Biochemist: What is the starting design, and how does it sit?

Structural biologist: It is a nanobody against the RRM domain of the probable U2 small nuclear ribonucleoprotein B'' from Schizosaccharomyces pombe. Every structure and binding outcome here is computed, not measured.

Biochemist: So we start from these sequences, numbered sequentially rather than by an antibody scheme.

Target: NTLYVNNLNDKINKNDLRTALYMLFSTYGTVVDIVALKTPKMRGQAHVVFFDPSAAAIAMKALKNFIFFGKEMKIQYAHS

Nanobody: EVQLVESGGGLVQAGGSLRLSCVASGINIEDEFLAWYRQPPGNERDWVATIIGALITYADSVKGRFTVSRDNAKNTLYLQMNSLEPEDTATYYCWDEFKRIWGQGTLVTVSS

Structure prediction before any mutation:
């Protein structure tokens, strides 16, 4: 139920990026949390946590090749 | 049917200003994830600015010169372009991220 998102525009303010991701992914289901990390290695990356795993699957399929702030957003299931 | 129609492009001298309009139909722009892109002649389409809810974000190349706004009553998105430079010459497009719909574009030419 958690998606890993990368290739995000890392020039966007972290709070703005979190807000925009929330608004986008909420189209597909209830978003529980969005974690956008600011370290050099984690820049341009975020985790999107859905309440329902089926919503995560729908979002991944629908947002394939999606352009977000001028960059193609890459989505995969988070490892754990 | 969702449609985006840009207008306001034209020929302007460097240092000048233009305001572009993107009139939407079939959607409520207040609820949409909208953006401006531009395509310089012979080049790829470049991101200019995005508006989603109250959030507005600009590409570094236009920050401080361009301003995005919208008029919900007229269902219209605006791009105010000030201090224009020849490098701003492009066809400007309105884009709806949620619907994945482009407008037809409006040409802006900035002469020296």
């Amino acid at each position: 139920n958690t998606l890993y998102v990368n290739n995000l525009n890392d020039k966007i303010n972290k709070n703005d990026l979190r807000t925009a991701l929330y608004m986008l992914f909420s189209t597909y289901g209830t978003v529980v949390d969005i974690v956008a990390l600011k370290t050099p290695k984690m820049r341009g990356q975020a985790h999107v946590v859905f309440f329902d795993p089926s919503a995560a699957a729908i979002a991944m399929k629908a947002l394939k090749n999606f352009i977000f702030f001028g960059k193609e957003m890459k989505i995969q299931y988070a490892h754990s | 049917e969702v449609q985006l129609v840009e207008s306001g492009g034209g020929l302007v001298q460097a240092g000048g200003s233009l305001r572009l309009s993107c009139v939407a139909s079939g959607i409520n722009i207040e609820d949409e994830f909208l953006a401006w892109y531009r395509q310089p002649p012979g080049n790829e389409r470049d991101w200019v600015a995005t508006i989603i809810g109250a959030l507005i974000t600009y590409a570094d190349s236009v920050k401080g010169r361009f301003t995005v706004s919208r008029d919900n009553a007229k269902n219209t998105l605006y791009l105010q372009m000030n201090s224009l430079e020849p490098e701003d010459t492009a066809t400007y497009y309105c884009w709806d991220e949620f619907k994945r719909i482009w407008g037809q574009g409006t040409l802006v030419t900035v002469s020296s």

Structural biologist: The nanobody's CDR1, CDR3 and framework meet the target loop from Phe66 to Gly70. CDR2 touches that loop too, and reaches the helix carrying target Asp16 and Met23.

Biochemist: The first step is Glu97 to Asp in CDR3, where glutamate touches target Phe66 and Ile67. Can the variant out-bind the start?

Structural biologist: Yes, it is predicted to, and becomes the current lead. Aspartate keeps only Phe66, and nanobody Asp60 loses its salt bridge to target Lys11. However, nanobody Phe33 gains target Met23 and Ile52 gains target Phe68, so the shorter side chain may allow snugger seating.

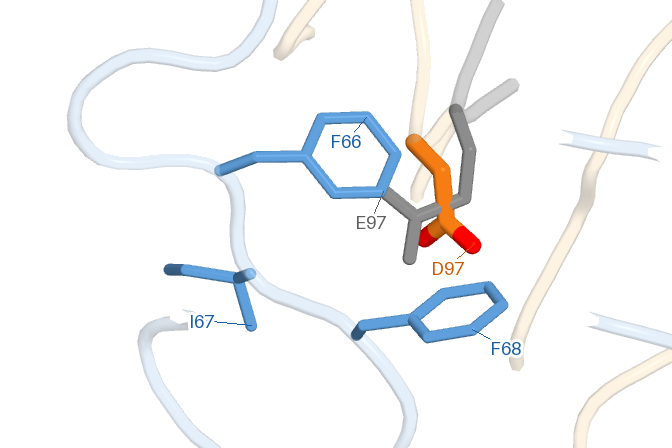
Glu97 to Asp beside Phe66 and Ile67, with the old side chain gray, the new one orange and target residues blue. The close-ups each come from a single predicted structure, whose polar contacts are dashed; some don't hold up in repeat predictions, and the text doesn't count them.

Biochemist: Ile52 in CDR2 rests on target Met23 and Phe68. Would Ile52 to Tyr bind better or worse?

Structural biologist: Worse, by prediction. Tyrosine keeps only Met23, and contacts slip elsewhere, suggesting the ring fits poorly among these neighbours.

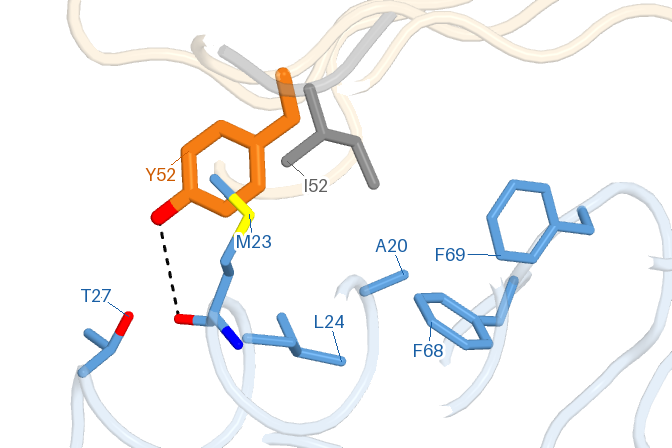
Ile52 to Tyr near target Met23 and Phe68.

Biochemist: Thr50 touches target Phe69, while Arg100 lies against target Phe66 and hydrogen-bonds to the backbone of Ala62 and Lys64. Do Thr50 to Leu and Arg100 to Thr tighten or loosen binding?

Structural biologist: They loosen it greatly in the model, leaving no reliable pose. Threonine is probably too short for arginine's bonds, but either mutation could be responsible.

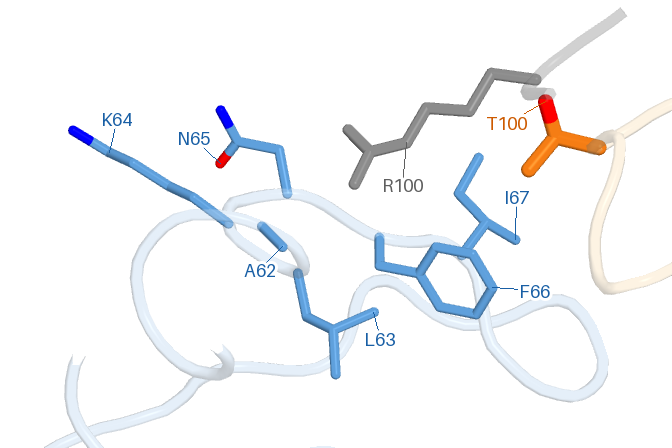
Arg100 to Thr near target Ala62, Lys64 and Phe66.

Biochemist: Now Leu55 to Thr, where leucine touches target Asp16 and Ala20, plus Arg100 to Trp. The effect?

Structural biologist: Decline, predicted to be steep, with no convincing placement. Tryptophan cannot mimic arginine's hydrogen bonding and threonine offers less greasy surface, so both are suspects.

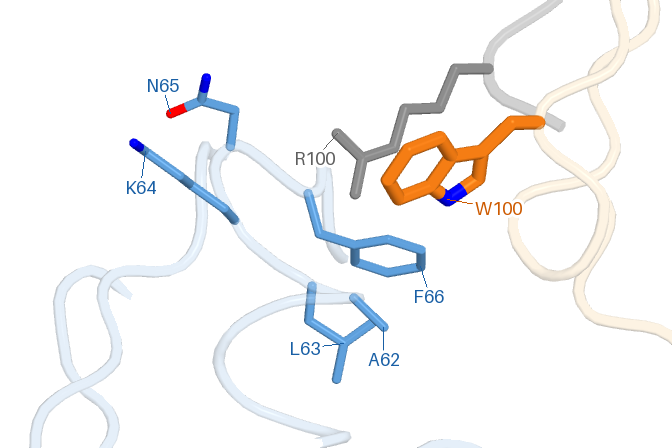
Arg100 to Trp near target Ala62, Lys64 and Phe66.

Biochemist: Can Ile52 to Leu with Asp97 to Trp beat the current lead? The old residues touch target Met23 and Phe68, and Phe66, respectively.

Structural biologist: No, it is predicted to fall far short, and its pose is uncertain. Tryptophan may crowd the target loop, though leucine's different branching could also matter.

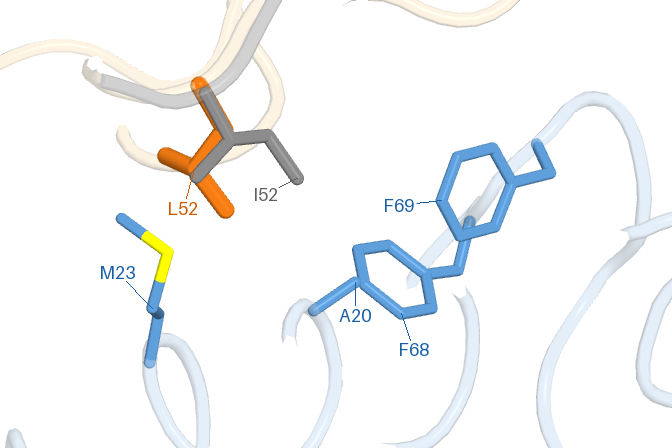
Ile52 to Leu, overlaid on the earlier pose, near target Met23 and Phe68.

Biochemist: Is Thr50 to Ser, against target Phe69, better or worse?

Structural biologist: Worse, the model says. Serine still touches Phe69, but nanobody Phe33 trades target Met23 and Leu24 for Phe69. Threonine's methyl may help hold the packing in place.

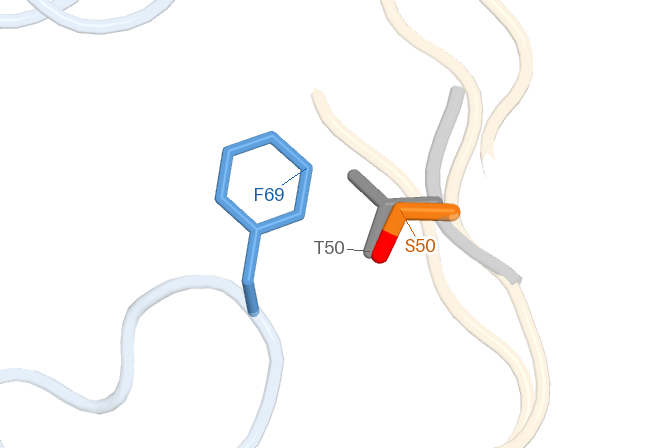
Thr50 to Ser beside target Phe69.

Biochemist: Does Leu55 to Phe, over target Asp16 and Ala20, tighten or loosen things?

Structural biologist: It loosens predicted binding. The ring adds target Thr19, and nanobody Thr57 hydrogen-bonds to Asp16, but contacts with target Ile12, Phe68 and Gly70 are lost. The extra bulk may displace CDR2.

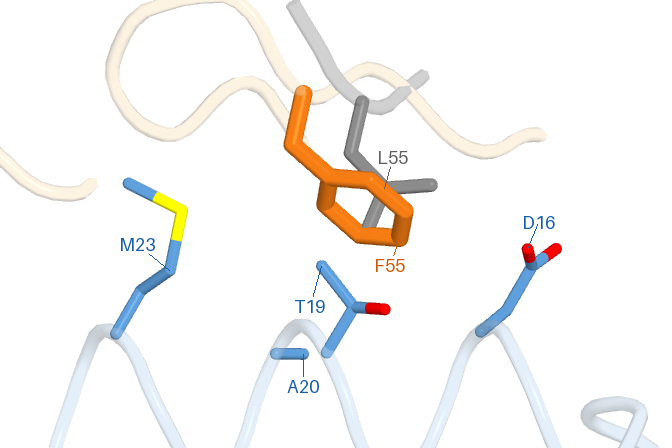
Leu55 to Phe near target Asp16, Thr19 and Ala20.

Biochemist: Trp95 in CDR3 only grazes target Ile67. A verdict on Trp95 to Ile?

Structural biologist: Decline, as computed. Isoleucine makes no lasting contact, and nanobody Arg100 leaves target Phe66. Perhaps tryptophan braces CDR3.

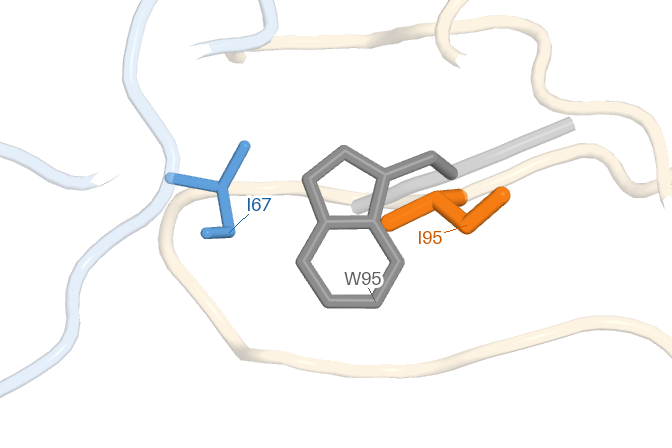
Trp95 to Ile near target Ile67.

Biochemist: Next come Phe33 to Pro, Leu55 to Arg and Thr57 to Val. On the target, Phe33 covers Met23, Leu24 and Phe68, Leu55 meets Asp16 and Ala20, and Thr57 meets Ile12 and Phe69. Can this out-bind the current lead?

Structural biologist: No, it falls short in the prediction. Arginine forms a salt bridge with Asp16 and valine keeps threonine's partners, but proline loses touch with the target. The missing aromatic ring plausibly outweighs any gain.

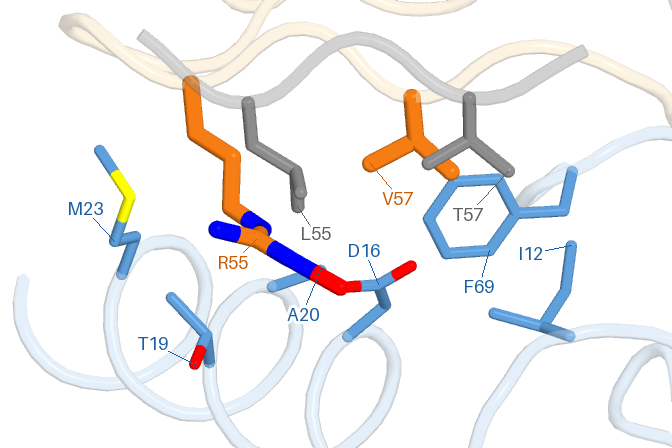
Leu55 to Arg and Thr57 to Val near target Ile12, Asp16 and Phe69.

Biochemist: And Thr57 to Val alone, better or worse?

Structural biologist: Predicted better, so it becomes the current lead. Valine keeps target Ile12 and Phe69, and nanobody Leu55 adds target Thr19. Swapping a hydroxyl for a methyl likely suits those hydrophobic partners.

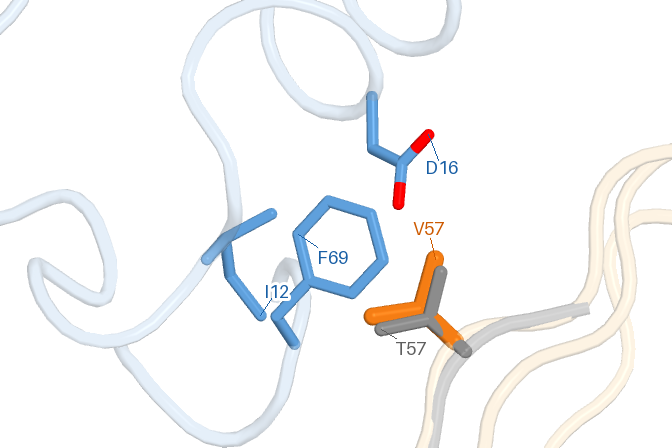
Thr57 to Val near target Ile12 and Phe69.

Biochemist: Ile52 now touches target Ala20, Met23 and Phe68, and Asp97 touches Phe66. Tighter or looser with Ile52 to Lys and Asp97 to Ser?

Structural biologist: Tighter, by the look of the model, and both carry forward. Lysine retains only Met23 and serine keeps Phe66, while nanobody Phe33 gains target Ala20 and Trp95 settles against target Ile67. Removing a charge beside Phe66 may help, but neither mutation is isolated.

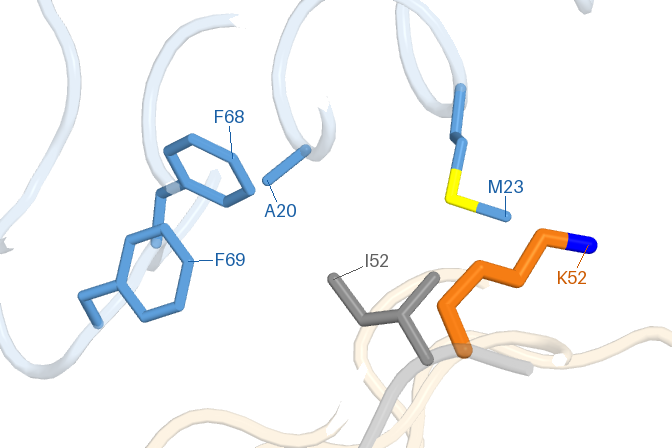
Ile52 to Lys near target Ala20, Met23 and Phe68.

Biochemist: What is the word for Thr50 to Arg, Ser97 to Asp and Arg100 to Lys? The old residues meet target Phe69, Phe66 and the Ala62 and Lys64 backbone, respectively.

Structural biologist: Decline, a large predicted one, without a trustworthy pose. Arginine may crowd Phe69, and lysine keeps the charge at 100 but lacks arginine's forked hydrogen-bonding tip.

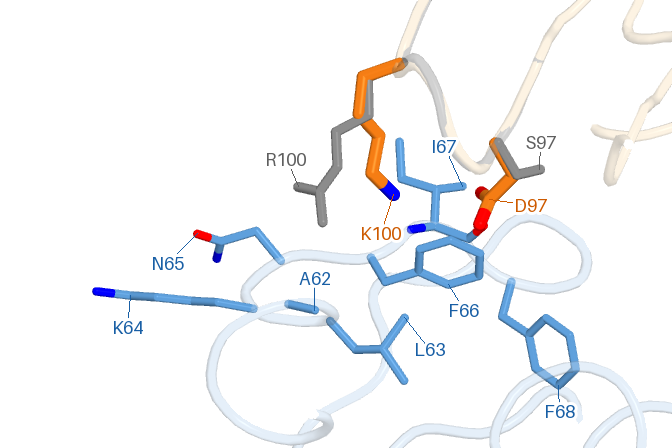
Arg100 to Lys and Ser97 to Asp, overlaid on the earlier pose, near target Lys64 and Phe66.

Biochemist: Leu55 now spans target Asp16, Thr19, Ala20 and Met23. Can Leu55 to Ile outdo the current lead?

Structural biologist: No, predicted binding is far weaker. Isoleucine trades Met23 for target Phe69, and nanobody Phe33 loses Ala20 and Met23. A thinner hold on the helix may contribute, though it hardly explains so large a drop.

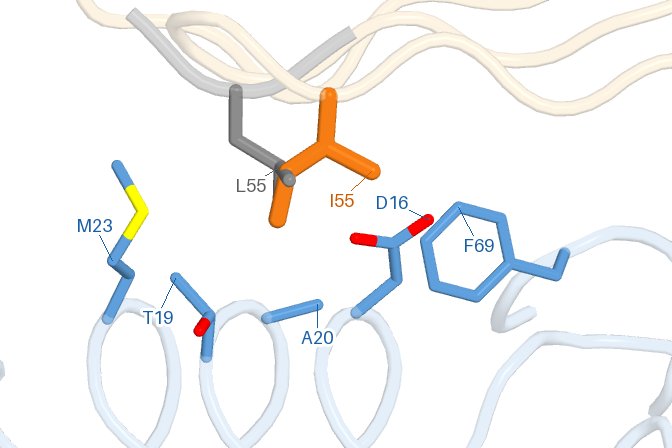
Leu55 to Ile near target Ala20, Met23 and Phe69.

Biochemist: Phe33 covers target Ala20, Met23, Leu24 and Phe68. Better or worse with Phe33 to Thr, Ser97 to Arg beside target Phe66, and Arg100 to Phe at the target backbone?

Structural biologist: Much worse in the prediction, with no dependable pose. Losing both the ring at 33 and the hydrogen bonds at 100 is probably too much.

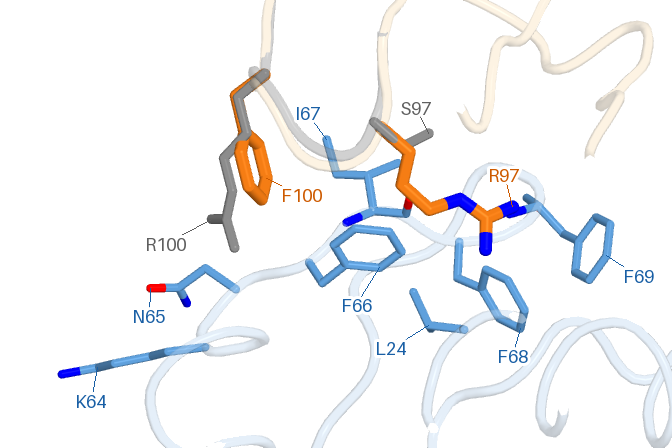
Arg100 to Phe and Ser97 to Arg, overlaid on the earlier pose, near target Lys64 and Phe66.

Biochemist: Lys52 touches target Met23, and Gly53 just brushes it. Do Lys52 to Tyr and Gly53 to Ala tighten or loosen binding?

Structural biologist: They loosen it, as modelled. Neither gains a partner. Nanobody Ser97 bonds to the backbone of target Ile67, but Phe33 leaves target Ala20 and Met23 for Phe66, perhaps leaving the helix poorly covered.

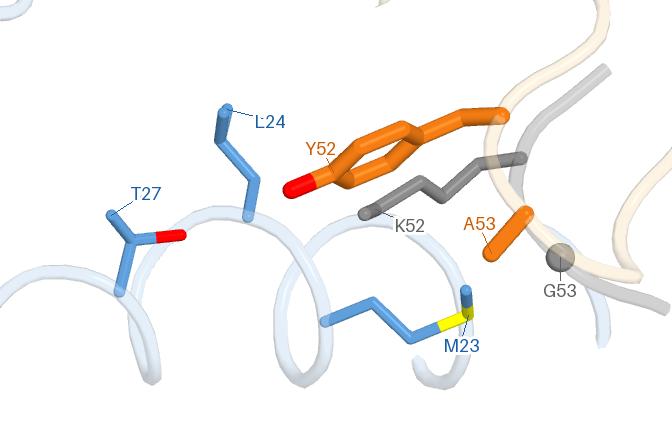
Lys52 to Tyr and Gly53 to Ala near target Met23.

Biochemist: Now combine Lys52 to Tyr, Gly53 to Ala and Leu55 to Ile, all facing that helix. In a word?

Structural biologist: Improvement, by prediction, making this the current lead. Tyr52 contacts target Ala20 and Met23 and hydrogen-bonds to Leu24's backbone, Ala53 rests on Met23, and Ile55 reaches target Phe69. Nanobody Phe33 leaves the helix, gaining target Phe66 and Phe69, and the salt bridge to target Lys11 returns. The pair and Ile55 each fare worse separately, so they seem to repack cooperatively.

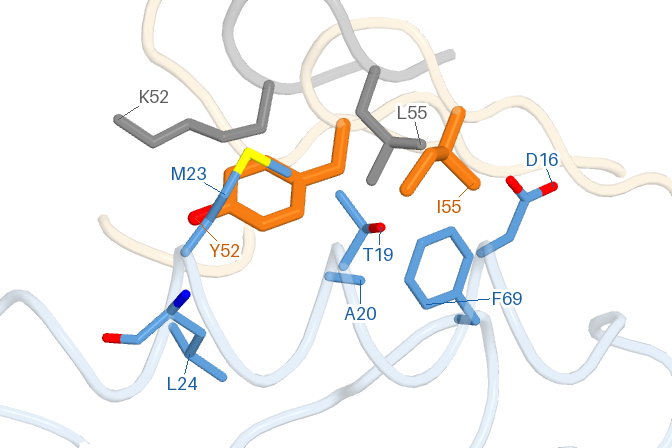
Leu55 to Ile and Lys52 to Tyr near target Ala20, Met23, Leu24 and Phe69.

Biochemist: Can Val57 to Ser with Arg100 to Gln out-bind that? Valine touches target Ile12 and Phe69, and arginine still holds the target backbone.

Structural biologist: No, it is predicted to fall far short, with no clear pose. Serine gives up hydrophobic surface and glutamine is shorter and uncharged, so either could be at fault.

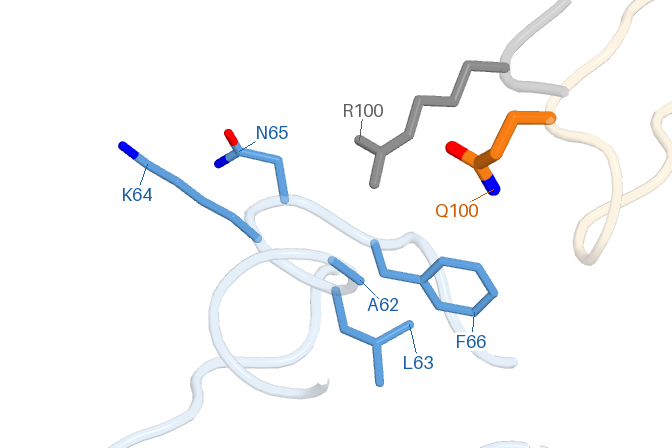
Arg100 to Gln near target Ala62 and Lys64.

Biochemist: Take Asn28 to Thr, Ile55 to Val and Ser97 to Gln. Asn28 has no stable contact, Ile55 spans target Asp16, Thr19, Ala20 and Phe69, and Ser97 meets target Phe66 and Ile67's backbone. Better or worse?

Structural biologist: Worse, as computed. Thr28 stays clear and glutamine adds packing against Ile67, but valine loses Thr19 and Ala20. Nanobody Trp95 also releases Ile67, and Arg100 loses target Ala62. Valine may be too short, or glutamine may disturb CDR3.

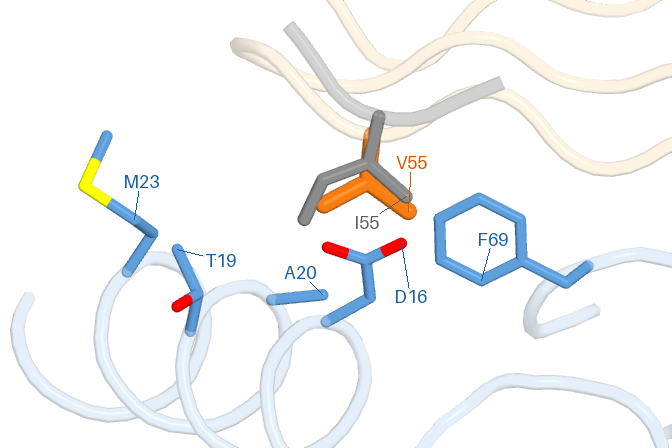
Ile55 to Val near target Asp16, Thr19, Ala20 and Phe69.

Biochemist: Which design is best overall?

Structural biologist: The current lead, carrying Tyr52, Ala53, Ile55, Val57 and Ser97. Its modelled interface is confident, and it is predicted to bind far better than the start.

Final nanobody: EVQLVESGGGLVQAGGSLRLSCVASGINIEDEFLAWYRQPPGNERDWVATIYAAIIVYADSVKGRFTVSRDNAKNTLYLQMNSLEPEDTATYYCWDSFKRIWGQGTLVTVSS

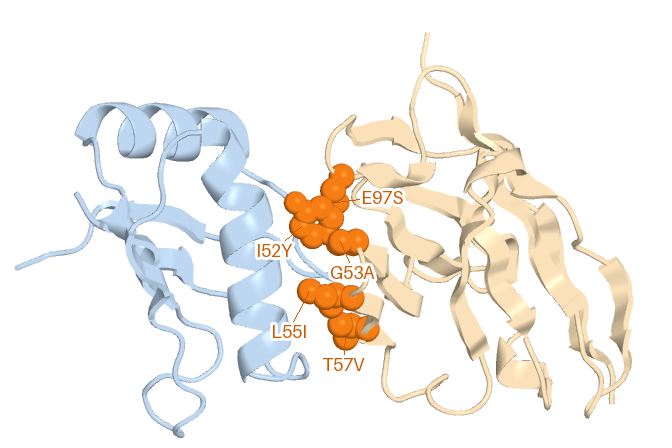
The final complex, with the target pale blue, the nanobody pale orange and side chains differing from the start as orange spheres.

Biochemist: So what does this target want from a binder?

Structural biologist: The predictions favor hydrophobic cover for the target's Phe66, Phe68 and Phe69, supplied by nanobody Phe33, Trp47, Phe98 and Val57, with a compact threonine at 50. Against the target helix they favor Tyr52, Ala53 and Ile55 as a set. In CDR3 they favor a small residue at 97, tryptophan at 95, and Arg100 bonding to the target backbone. Every variant lacking that arginine is predicted to fare far worse, though each carries other mutations too. They argue against losing the ring at 33, putting bulk at 50, 55 or 97, and judging neighbouring CDR2 mutations only one at a time.